Mutating a nanobody against an archaeal JAB domain-containing protein

The target is a JAB domain-containing protein from Archaea: MITAIDADLLEAINESSRSCFPDEFLCMLTATEGVIDEMLLLPGTVYGDSHSFLNEWMAPIGLNPIGTVHSHPGYSNEPSEADLQYFSNMGGVHIITCLPYDEGSWKAYDSAGRALRLEIRR

The starting nanobody, numbered sequentially along its chain, is: QLQLVESGGGLVQAGGSLRLSCTASGFAYLMGWFRQGPGKEREFVASIVSSGGTTYYADSVKGRFTISRDNAKNTLYLQMNSLKSEDTAVYYCAALRRSPGRVRIFEFYWGKGTRVTVSS

Nothing here was measured; all structures and effects on binding are computed predictions.

Relative to the starting sequence, R102L+R104Y is predicted to give a roughly equivalent binder. Binder position 102 loses a glancing contact with target Asp8. Tyr104 gives up arginine's salt bridge to target Glu38 but lies against target Asp8 and Leu9, which binder Val103 no longer touches. Gains and losses may cancel, and neither mutation is kept.

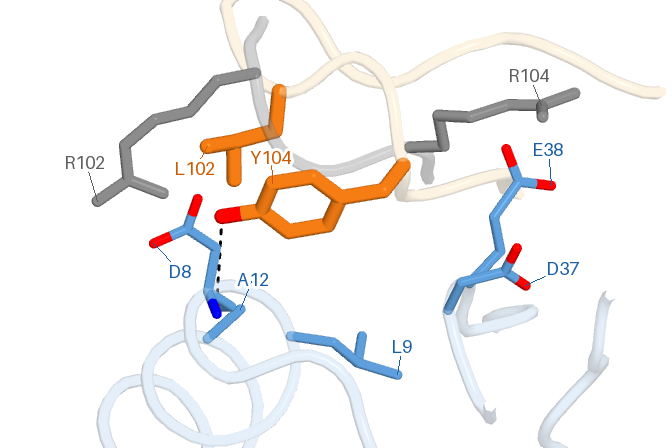
R102L+R104Y near target Asp8, Leu9 and Glu38, with old side chains gray, new ones orange and target residues blue. Throughout, dashed lines are the polar contacts of just the one model drawn; a bond that most other predictions lack is treated as absent in the text.

For the F106Y+F108Y mutant, we'd expect weaker binding than the parent sequence's. Binder Tyr106 adds a contact with target Leu40, but Tyr108 exchanges target Leu54 and Trp57 for Met58 and loses its backbone hydrogen bond to target Leu41. The added hydroxyls may fit this largely nonpolar surface poorly.

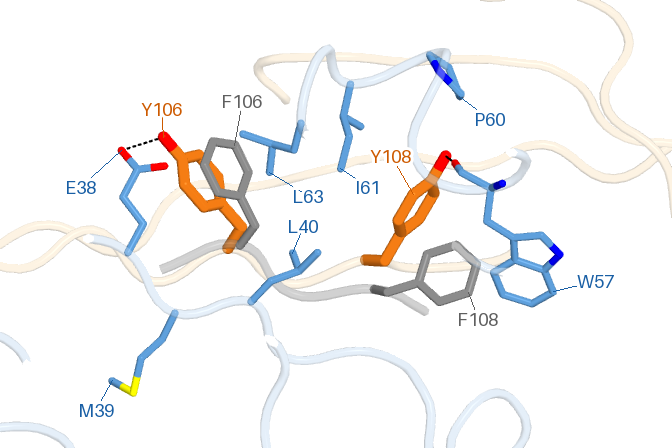
F106Y+F108Y beside target Glu38, Leu40 and Trp57.

In silico, F106M should raise affinity for the target. Methionine keeps the backbone hydrogen bonds to target Met39 and Leu41 and the contact with Glu38, and rests on Leu40 instead of Leu63. Binder Arg104 also gains a hydrogen bond to target Thr32 and a salt bridge to Asp37. A flexible chain seems to suit this target strand better than a ring. F106M enters the parent sequence.

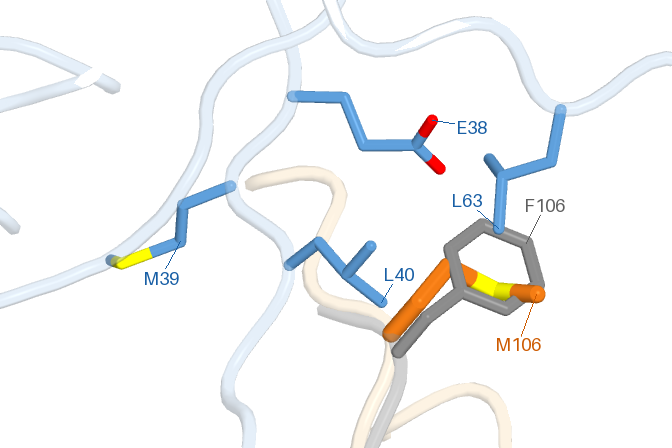
F106M with target Glu38, Met39, Leu40 and Leu63.

Relative to the parent sequence, I105L+M106Y makes a poorer predicted binder. Binder Leu105 touches target Met39 and Leu41, as isoleucine does. Tyr106 brings a ring back against target Leu63, while binder Arg104 loses its bond to target Thr32. The ring may undo methionine's benefit, although either mutation could be responsible.

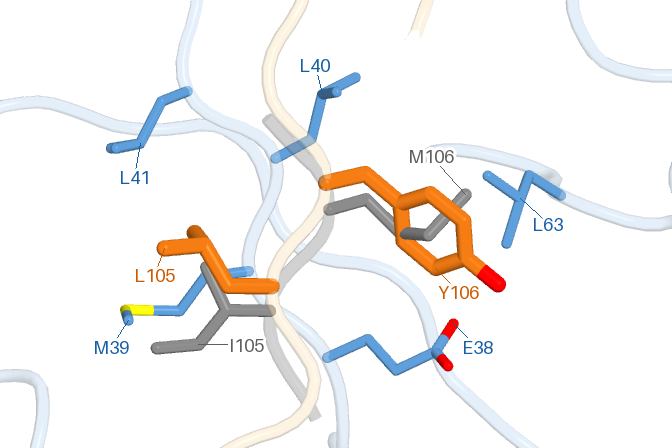
I105L+M106Y along target residues Glu38 to Leu41.

The M106R+F108L mutant is expected to bind more strongly than the parent sequence. Binder Arg106 preserves methionine's contacts and adds a salt bridge to target Glu38 and a hydrogen bond to the backbone of target Gly62. The smaller Leu108 releases target Leu54 but retains Leu42, Pro43, Trp57 and the backbone bond to Leu41. Binder Phe34 and Phe44 now meet target Ile61. Charge pairing and a better nonpolar fit may both contribute, and both mutations are kept.

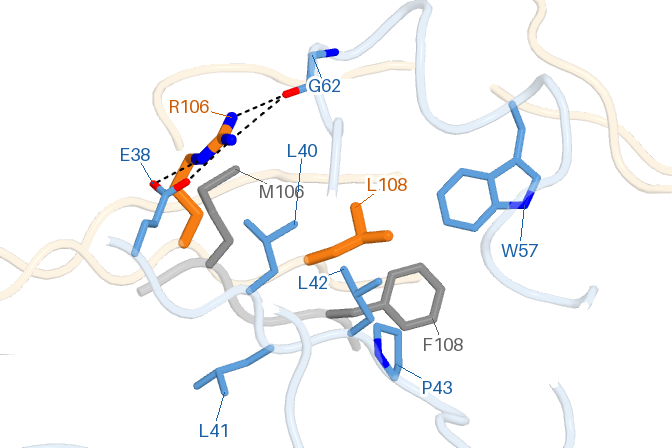
M106R+F108L among target Glu38, Leu42, Trp57 and Gly62.

In silico, V103N should lower affinity. Binder Val103 sits against Asp8, Leu9 and Ala12 on a target helix, whereas asparagine only grazes target Glu38. The nanobody shifts, and its Phe34 and Phe44 leave target Ile61. The helix apparently favors a small hydrophobic group over a polar amide, and valine stays.

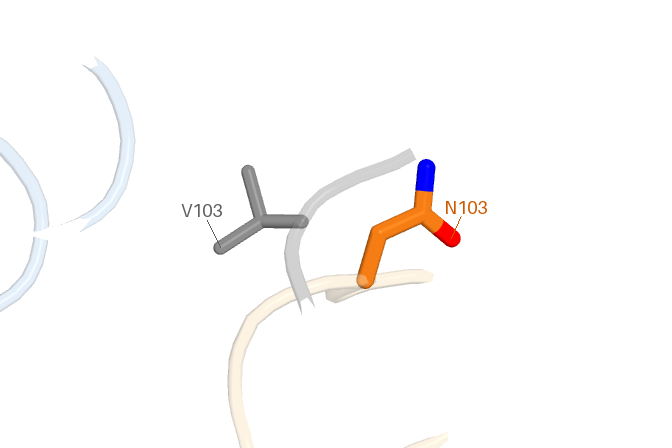
V103N, with the old binder superimposed on the new pose.

Compared with the parent sequence, G32I+Y56D is predicted to make a better binder. Binder Gly32 has no lasting target contact, but isoleucine reaches target Ile61. Binder Asp56 just brushes target Pro60, replacing a tyrosine that by now makes no consistent contact, and binder Trp110 gains a hydrogen bond to target Thr45. The new hydrophobic contact is a plausible cause, though it is not tested alone. Both mutations join the parent sequence.

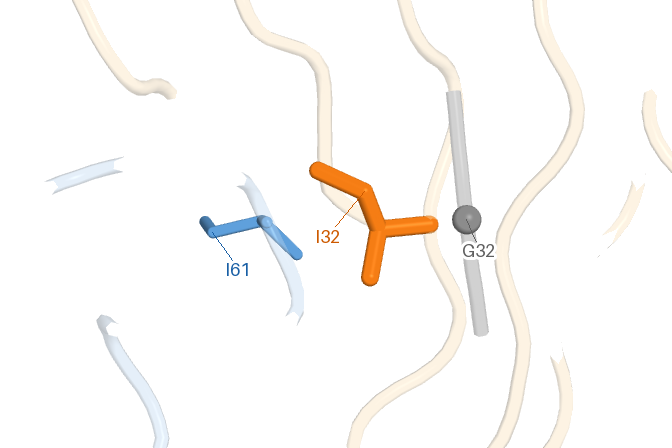
G32I next to target Ile61.

For R102Y+R106A, we'd expect binding to be weaker than the parent sequence's. Binder Arg102 now pairs with target Asp8, and tyrosine keeps that contact without the salt bridge. Ala106 retains its backbone bonds but loses the interactions with target Glu38, Leu40 and Gly62. Binder Arg98 takes up a salt bridge with target Glu38, apparently too little compensation for the two arginines.

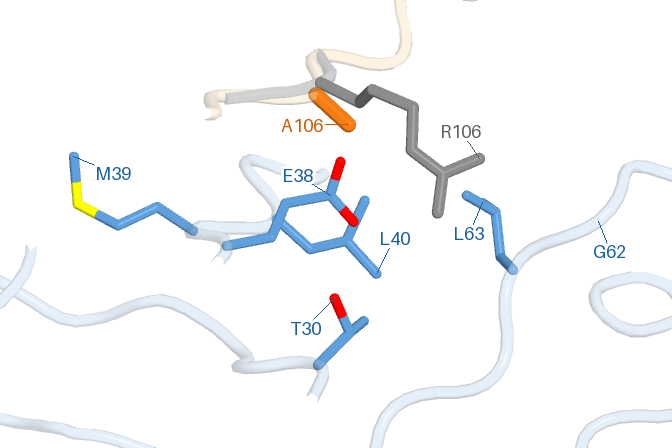
R106A near target Glu38, Leu40 and Gly62.

In silico, E107L+L108I should lower affinity sharply. Binder position 107 contacts target Leu41 with either side chain. Ile108 gains target Leu63 but loses Pro43 and Trp57, and binder Trp110 parts from target Pro43, Thr45 and Val46. Isoleucine branches closer to the backbone than leucine, which may disturb the packing of both positions 108 and 110.

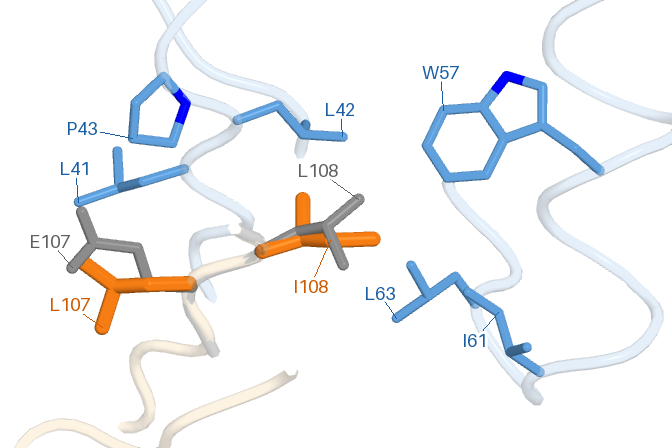
E107L+L108I with target Leu41, Pro43, Trp57 and Leu63.

Relative to the parent sequence, R104V+I105L is modelled as a poorer binder. Binder Val104 keeps the backbone bond to target Met39 but cannot replace arginine's salt bridges to Asp37 and Glu38. Leu105 has the same partners as isoleucine, and binder Trp110 loses its bond to target Thr45. Removing a positive charge beside two acidic residues probably contributes.

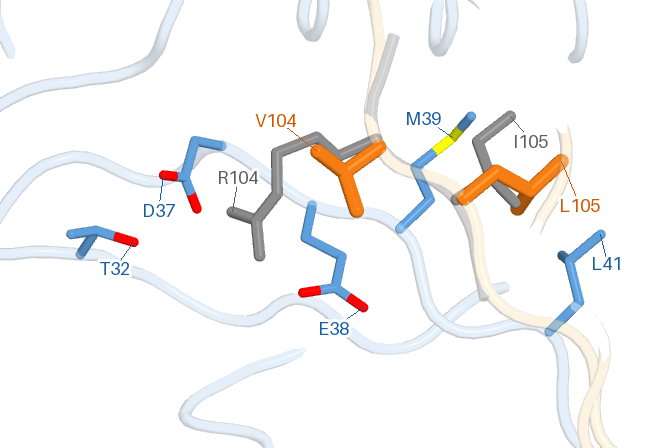
R104V+I105L beside target Asp37, Glu38, Met39 and Leu41.

For the L108V+Y109W mutant, expected binding is weaker than the parent sequence's. Binder Val108 keeps leucine's partners, and position 109 only skims target Pro43 with either ring. Apart from the lost bond between binder Trp110 and target Thr45, the contacts offer little explanation.

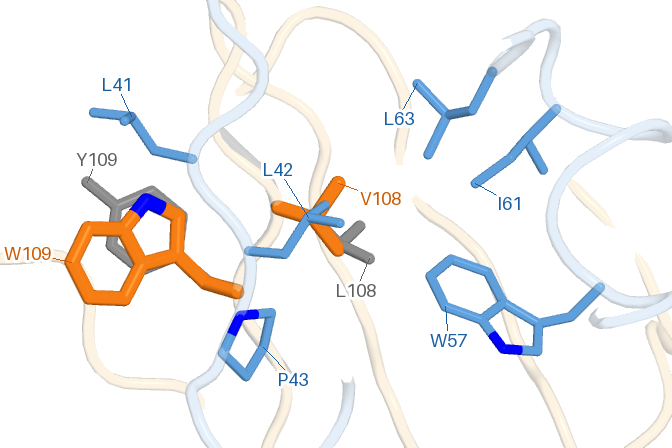
L108V+Y109W near target Leu42, Pro43 and Trp57.

In silico, R102Y+L108T should greatly reduce affinity. Binder Tyr102 again forfeits the salt bridge to target Asp8. Thr108 adds a hydrogen bond to the backbone of target Leu41 but lets go of Pro43 and Trp57, while binder Trp110 loses target Thr45 and Val46. One extra polar bond seems a poor exchange for leucine's hydrophobic reach.

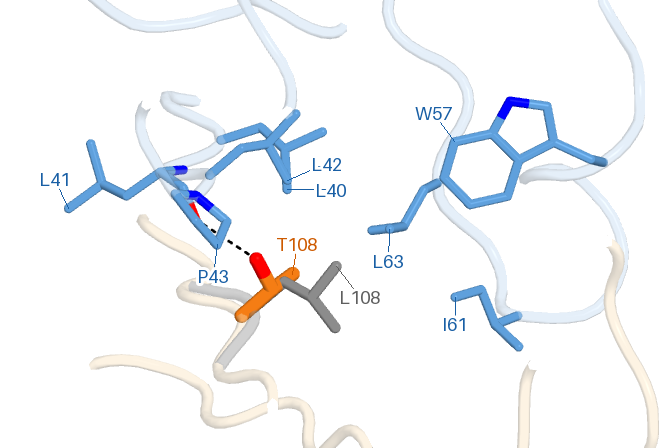
L108T with target Leu41, Leu42, Pro43 and Trp57.

Against the parent sequence, I105L+R106Y gives a far poorer predicted binder. No reliable bound structure emerges, so the new contacts are unknown. Tyrosine cannot reproduce the salt bridge from binder Arg106 to target Glu38, which may matter, but its effect cannot be separated from that of I105L.

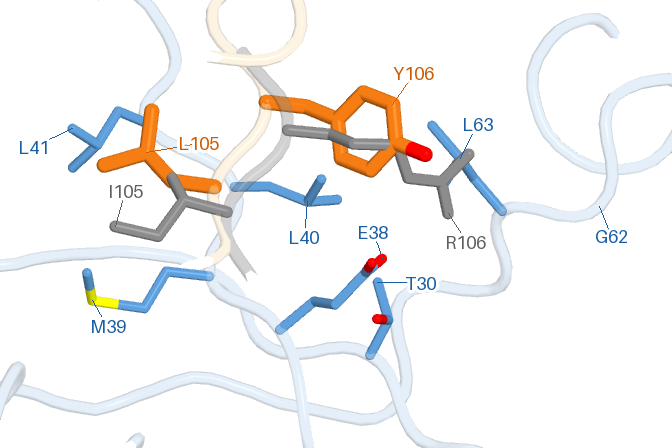
I105L+R106Y shown with target Glu38, Met39, Leu41 and Gly62.

For L30V+L108Y, we'd expect much weaker binding than the parent sequence's. Shortening binder Leu30 removes its contact with target Ile61. Tyr108 leaves target Pro43, reaches Met58, Ile61 and Leu63, and hydrogen bonds to the backbone of Trp57. Meanwhile binder Arg106 loses target Leu40 and Gly62, and binder Trp110 loses target Thr45. The bulky ring may win its contacts at its neighbors' expense.

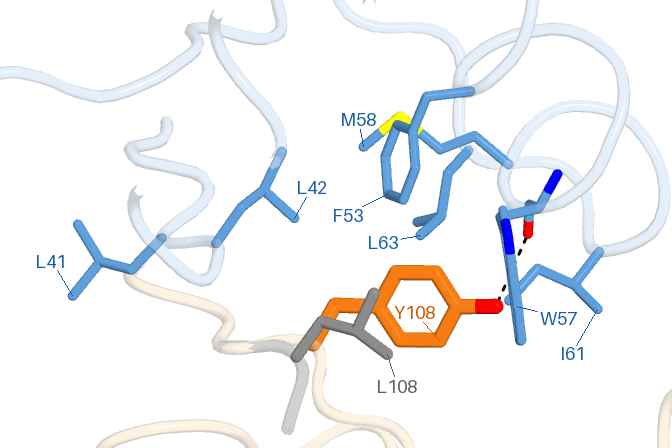
L108Y among target Trp57, Met58, Ile61 and Leu63.

In silico, I32R+L96G should cause a large drop in affinity. Binder Arg32 still meets target Ile61, and also lies against Trp57 and bonds to its backbone. Gly96, however, loses leucine's contact with target Leu63, and binder Arg106 and Leu108 lose target Gly62 and Pro43, respectively. A charge in a hydrophobic patch and a gap left by glycine could each be costly.

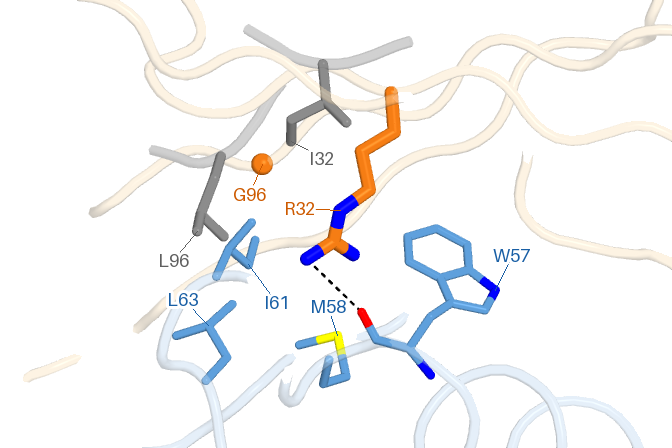
I32R+L96G near target Trp57, Ile61 and Leu63.

The best design carries G32I+Y56D+F106R+F108L and is predicted to bind far better than the starting nanobody, through a confidently modelled interface. Its sequence is: QLQLVESGGGLVQAGGSLRLSCTASGFAYLMIWFRQGPGKEREFVASIVSSGGTTDYADSVKGRFTISRDNAKNTLYLQMNSLKSEDTAVYYCAALRRSPGRVRIRELYWGKGTRVTVSS

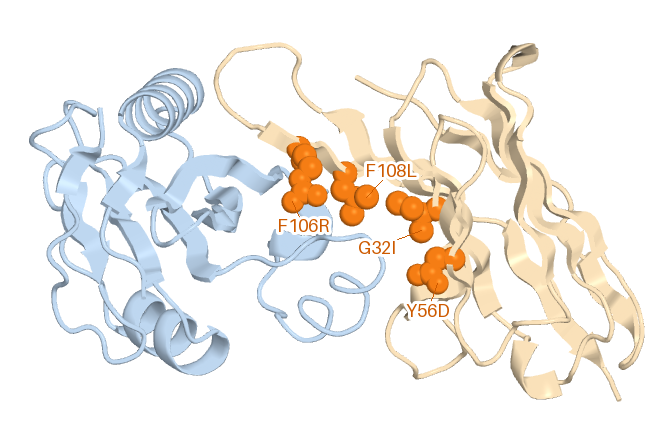
The final complex, with the target pale blue, the binder pale orange and side chains that differ from the start as orange spheres.

The predictions favor a binder whose positions 104, 106 and 108 form backbone hydrogen bonds with target Met39 and Leu41, with binder Ile105 and Glu107 resting on the same strand. They favor arginines facing the target's acidic residues: 102 at Asp8, 104 at Asp37 and Glu38, and 106 at Glu38, although R102L+R104Y shows that other packing may substitute. Hydrophobic side chains supply the rest. Binder Val103 meets the target helix, Leu108 and Trp110 cover target Pro43 and Trp57, and binder Leu30, Ile32, Phe34, Phe44 and Leu96 surround the target loop from Pro60 to Leu63.

The predictions argue against asparagine at binder position 103. They also disfavor rings or alanine at 106, tyrosine or beta-branched residues at 108, and added charge or lost bulk among positions 30, 32 and 96, though most of these cautions rest on paired mutations.